An antibody that binds across strands, a loop and neighboring helices faces a mixed chemical problem. It must cover nonpolar side chains while replacing the water that surrounds charged groups and exposed backbone. The site considered here, on large ribosomal subunit protein uL18 from Candidatus Berkelbacteria, presents this problem to an antibody Fv.

The target sequence is: MTALERRMRIKTKLRHTVVGDAKRPRLTVFRSLNQVYAQLIDDATGKTLVAANSLKSSGSLSLKAKAVGTEIAKLAKDAKISTAVFDRAGFAYSGAVKALCEAAREAGLKI

The starting Fv is: VH: EVKLEESGGGLVQPGGSMKLSCAASGFTFSDYYMNWVRQSPEKGLEWVAEILPKKHSYAIYYAESVKERFTILRDDSKSSVYLQMNSLRAEDTGIYYCSRDDRDPGRPFGIEMAVWGAGTTVTVSS VL: DIQMTQSPTSLSASVGETVTITCRTSENVASLVTWYQQKQGKSPQVLVYNTIFLADGVPSRFSGSGSGTQYSLKINSLQPEDFGTYYCQHNYRNSYTFGGGTKLEIK

All structures and binding effects described here are computed, so however reasonable they seem, they remain predictions and not measurements. Residues are numbered sequentially along each chain. Antibody residues carry the label VH or VL, and unlabeled residues belong to the target. Each mutant is compared with the parent sequence, meaning the best design up to that point.

Mutant 1 changes Y to W at VH position 33 and G to Y at VH position 106. It is predicted to bind far worse. In the parent, VH Y33 hydrogen bonds to the backbone of T45 and lies against T45 and K47, while VH G106 only grazes E5 and R9. The mutant cannot be placed reliably on the target, so its contacts are unknown. Both mutations add bulk, and either could cause crowding.

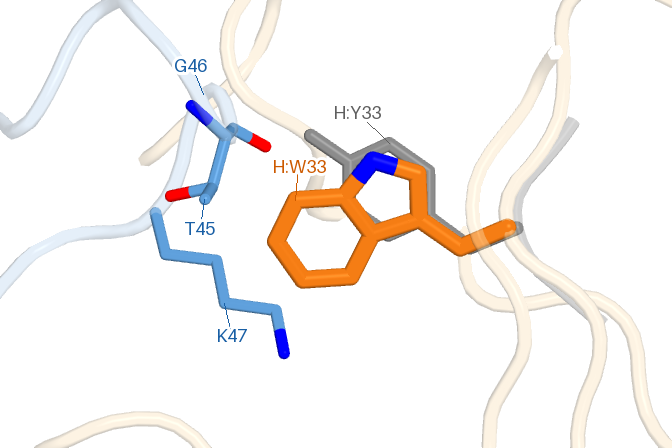
Y to W at VH position 33 is overlaid on the parent pose near T45, G46 and K47, with the old side chain gray, the new one orange and target residues blue. Each close-up shows one of several predicted models, with close polar atoms joined by dashes; the text goes by what most predictions agree on, which may be fewer bonds.

Mutant 2 combines G to F at VH position 106 with L to Y at VL position 32. Predicted affinity falls sharply. VL L32 rests against T48 in the parent, but no dependable binding geometry emerges for the mutant. Tyrosine may be too large there, or the VH loop may need the flexibility of glycine.

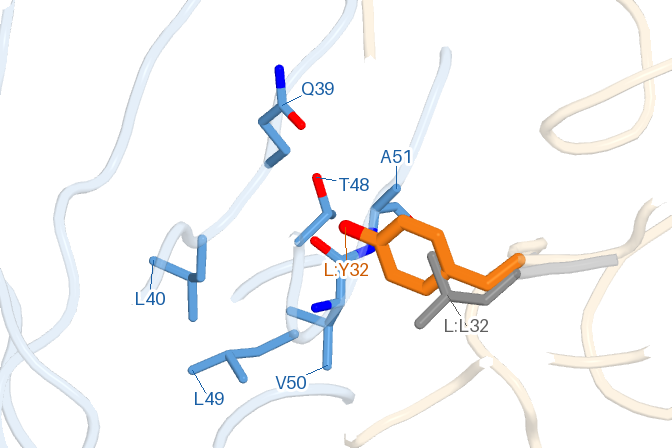
L to Y at VL position 32 is overlaid on the parent pose near Q39, T48, L49 and V50.

Mutant 3, with P to S at VH position 105 and Y to L at VL position 92, is predicted to be severely damaging. VH P105 only brushes M8, R9 and T12, as VL Y92 does L49, V50, D78 and A79. Such light contacts do not explain the loss, and the mutant's placement is uncertain. Either original residue might help shape its loop.

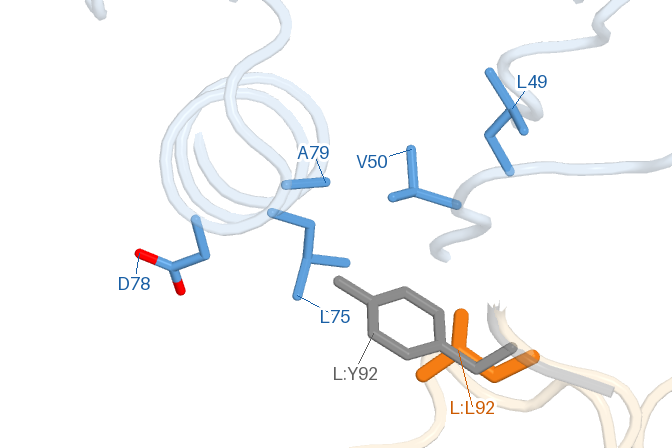
Y to L at VL position 92 is shown with L49, V50, L75, D78 and A79.

Mutant 4 changes G to N at VH position 110 and N to Y at VL position 94. Its predicted affinity is higher. VL N94 hydrogen bonds to K47, whereas the tyrosine hydrogen bonds to D42 and T45 and packs against T45, K47 and L49. Tyrosine plausibly suits this patch because its ring covers nonpolar atoms while its hydroxyl reaches polar partners.

VH N110 makes only glancing contact with K47, where glycine had no steady partner. Elsewhere, VH D101 and VH E112 gain salt bridges to K47, and VH R107 settles against F30. The contacts point toward the tyrosine, although the two mutations are not separated. Both enter the parent sequence.

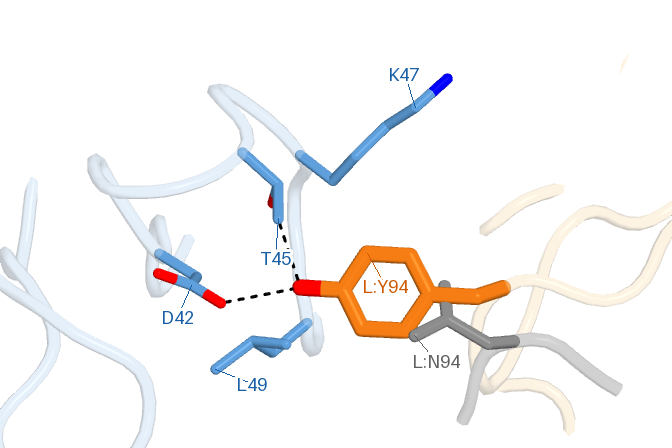
N to Y at VL position 94 is shown with D42, T45, K47 and L49.

Mutant 5 carries L to V at VH position 52 and R to K at VH position 107, a pair predicted to impair binding. Lysine preserves the contact with F30, but valine scarcely reaches A44 and T45, whereas leucine packs against T45. The antibody shifts: VH Y33 moves its hydrogen bond from the backbone of T45 to that of D43 and leaves K47, and VH H56 loses its bond to the A44 backbone. Even conservative mutations can apparently disturb the fit around this loop.

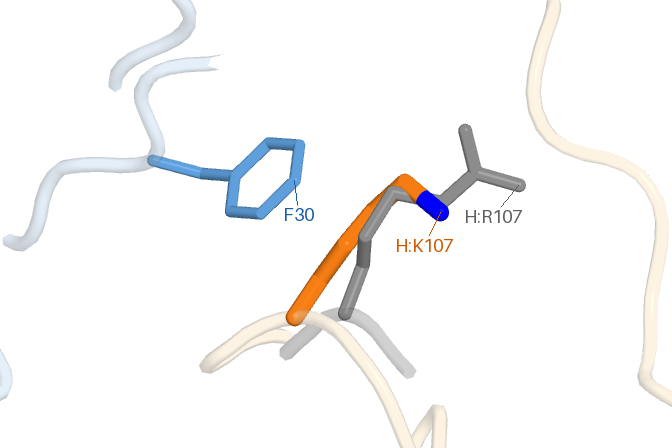
R to K at VH position 107 is shown beside F30.

Mutant 6 changes F to L at VH position 109 and F to R at VL position 53. Predicted affinity is much lower. Both phenylalanines lie against Y37 in the parent, and VH F109 also meets Q39. The mutant has no trustworthy pose, but a reasonable inference is that a smaller aliphatic group and a charged one cannot together replace this aromatic packing.

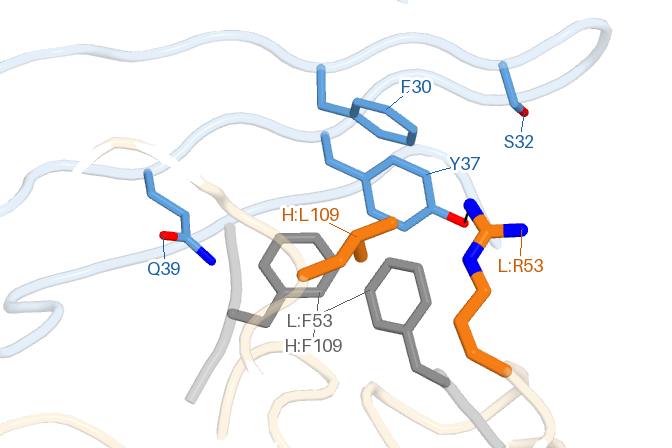
F to L at VH position 109 and F to R at VL position 53 are shown with F30, S32, Y37 and Q39.

Mutant 7 pairs H to F at VH position 56 with R to Y at VH position 107 and is predicted to bind much worse. Phenylalanine still covers A44 and T45, but it lacks the ring nitrogens with which histidine bonds to the backbone of D43 and A44. VH Y107 contacts T12 in place of F30. The pose shifts, the salt bridge from VH D101 to K47 disappears, and positive VH R103 approaches that lysine. Lost hydrogen bonding and charge repulsion may both contribute.

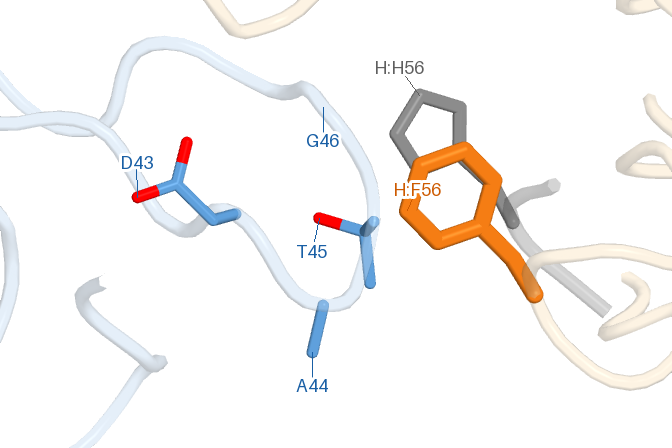
H to F at VH position 56 is shown with D43, A44, T45 and G46.

Mutant 8 introduces S to N at VL position 31 and I to V at VL position 52. Together they are predicted to improve binding. Serine only skims A51 and N53, while the longer asparagine packs against A51 and hydrogen bonds to its backbone. An amide, able to donate and accept hydrogen bonds, is a natural partner for exposed strand backbone. Valine contacts L55, where isoleucine met Y37 and N53. Either change may help, and both join the parent sequence.

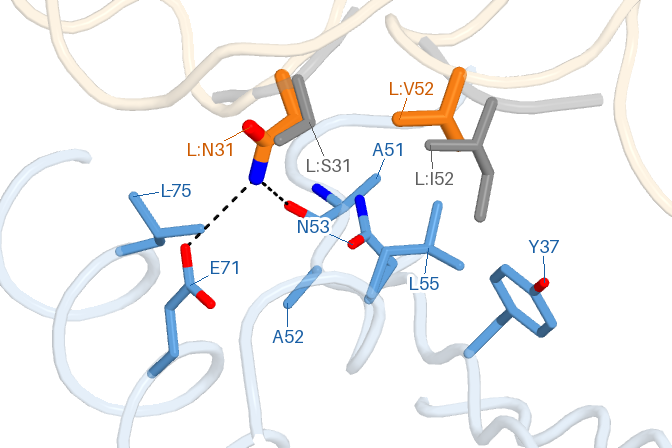
S to N at VL position 31 and I to V at VL position 52 are shown with Y37, A51, N53 and L55.

Mutant 9 changes N to S at VH position 110 and V to G at VL position 52. The pair is predicted to be tolerated, with binding about unchanged. The faint contact of VH N110 with G46 vanishes, and glycine hardly reaches L55. However, VL F53 now packs against N53 and L55, and VH P108 against Y37, which may compensate. Neither replaced side chain appears essential, but the parent sequence is retained.

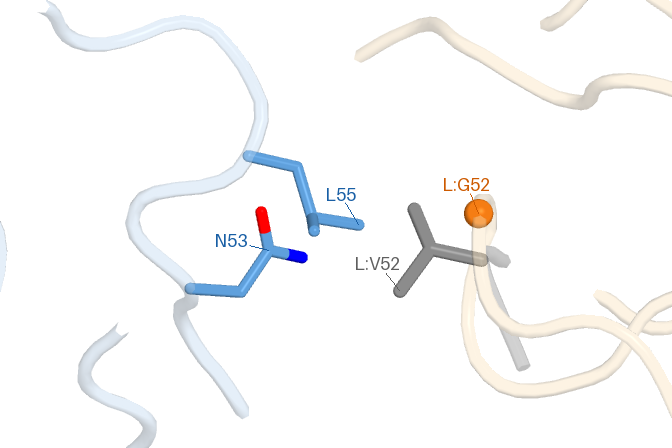
V to G at VL position 52 is shown with N53 and L55.

Mutant 10 has Y to F at VH position 33 and F to Q at VH position 109. Predicted affinity falls steeply. VH F33 lies against T45, G46 and K47 but has no hydroxyl to bond to the T45 backbone. VH Q109 keeps contact with Q39 and gives up Y37. The cost may come from the missing hydrogen bond, the missing aromatic contact or both.

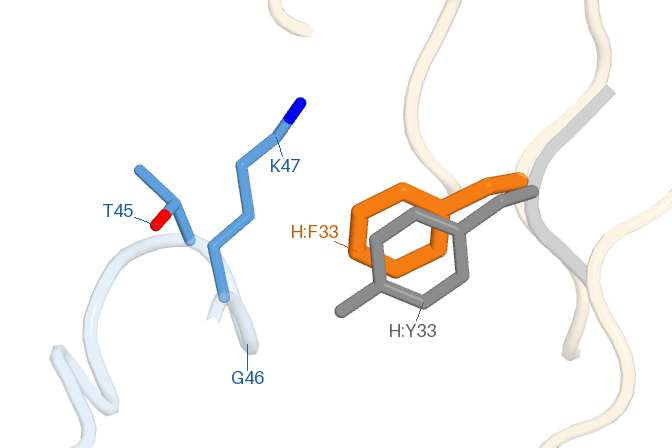
Y to F at VH position 33 is shown with T45, G46 and K47.

Mutant 11 combines P to F at VH position 105 with N to D at VL position 31. It is predicted to bind far worse. In the parent, VH P105 just touches M8 and VL N31 bonds to the A51 backbone; the new contacts cannot be assigned with confidence. Aspartate cannot donate a hydrogen bond as an amide does, and replacing proline may again unsettle the VH loop.

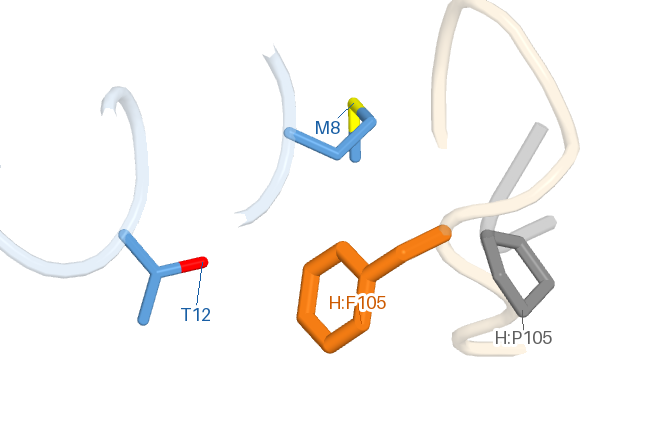
P to F at VH position 105 is overlaid on the parent pose near M8 and T12.

Mutant 12 restores two starting residues, N to S at VL position 31 and Y to N at VL position 94. The reversal is predicted to be highly damaging. Serine loses the bond to the A51 backbone. Asparagine only grazes K47, giving up the tyrosine's packing and its bonds to D42 and T45. Because VH N110 and VL V52 remain, this result supports the importance of VL N31 and VL Y94 as a pair, without apportioning it.

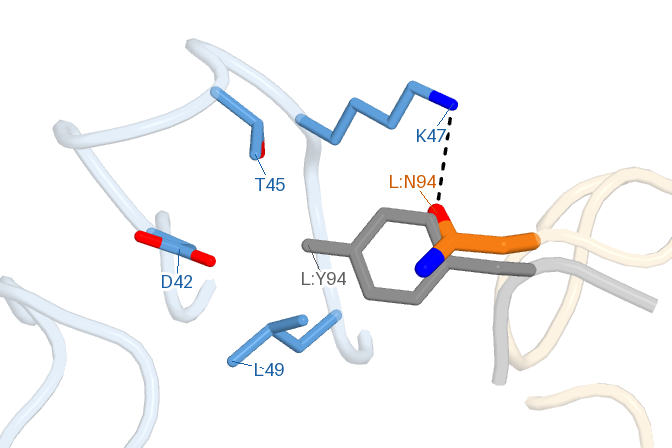
Y to N at VL position 94 is shown with D42, T45, K47 and L49.

Mutant 13 changes F to Y at VH position 109 and A to R at VL position 30. Its predicted affinity is far lower. The tyrosine keeps Y37 and Q39, adds A51, and bonds to the backbone of A38 and A52. The arginine keeps V50 and L75, reaches D78 and A79, and bonds to the D78 backbone. However, the backbone-to-backbone bond between VL A30 and A51 is lost, as is the bond from VL Y94 to T45. The contacts do not readily explain so large a fall, although the lost bonds may matter more than the added ones.

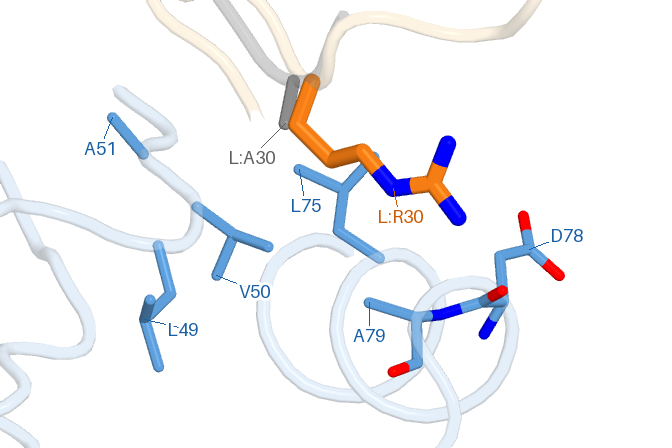
A to R at VL position 30 is shown with V50, A51, L75, D78 and A79.

Mutant 14, with Y to R at VH position 33 and R to K at VL position 93, is predicted to bind worse. VH R33 retains a bond to the T45 backbone and adds one to that of G46, but it brings a probably repulsive positive charge close to K47. VL K93 finds no steady partner, whereas arginine bonds to the D78 backbone. The bonds from VH P108 to Q39 and from VL Y94 to T45 also disappear.

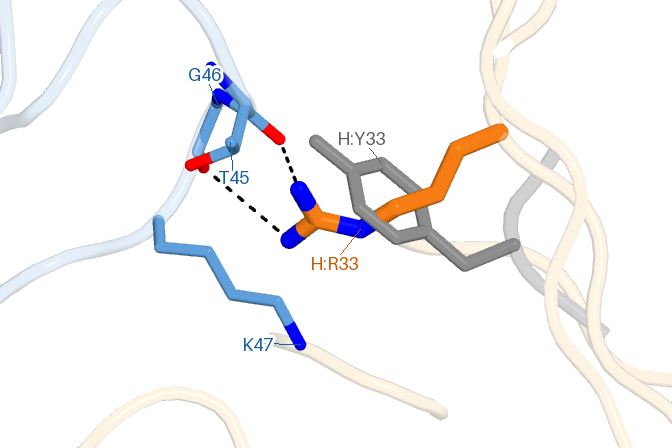
Y to R at VH position 33 is shown with T45, G46 and K47.

The best design overall is mutant 8, which has a confidently modeled interface and is predicted to bind far better than the starting Fv. It carries G to N at VH position 110, S to N at VL position 31, I to V at VL position 52 and N to Y at VL position 94.

Its sequence is: VH: EVKLEESGGGLVQPGGSMKLSCAASGFTFSDYYMNWVRQSPEKGLEWVAEILPKKHSYAIYYAESVKERFTILRDDSKSSVYLQMNSLRAEDTGIYYCSRDDRDPGRPFNIEMAVWGAGTTVTVSS VL: DIQMTQSPTSLSASVGETVTITCRTSENVANLVTWYQQKQGKSPQVLVYNTVFLADGVPSRFSGSGSGTQYSLKINSLQPEDFGTYYCQHNYRYSYTFGGGTKLEIK

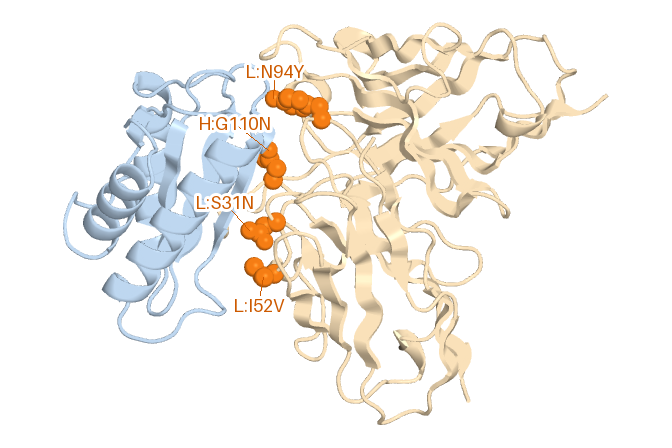
The final complex shows the target in pale blue and the Fv in pale orange, with side chains that differ from the start as orange spheres.

The predictions favor a binder that surrounds the target segment from D42 to L49 with complementary chemistry. K47 is met by acidic side chains at VH positions 50, 101 and 112 and by a hydrogen bond from VL Y96. The adjoining loop suits rings that both pack and hydrogen bond, namely VH Y33, VH H56 and VL Y94, supported by VH L52. Along the strand through A51, the favored arrangement is a small residue at VL position 30, an amide at VL position 31 and leucine at VL position 32. Phenylalanines at VH position 109 and VL position 53 cover Y37, and VL R93 reaches the D78 backbone. VH position 110 and VL position 52 appear to accept smaller residues.

Because the mutations come in pairs, the warnings are less certain for any single position. The predictions disfavor positive charge near K47, loss of hydrogen bonds to the target backbone and removal of aromatic packing at Y37. They also argue against replacing VH P105 or putting a large ring at VH position 106, even though the original residues there hardly touch the target.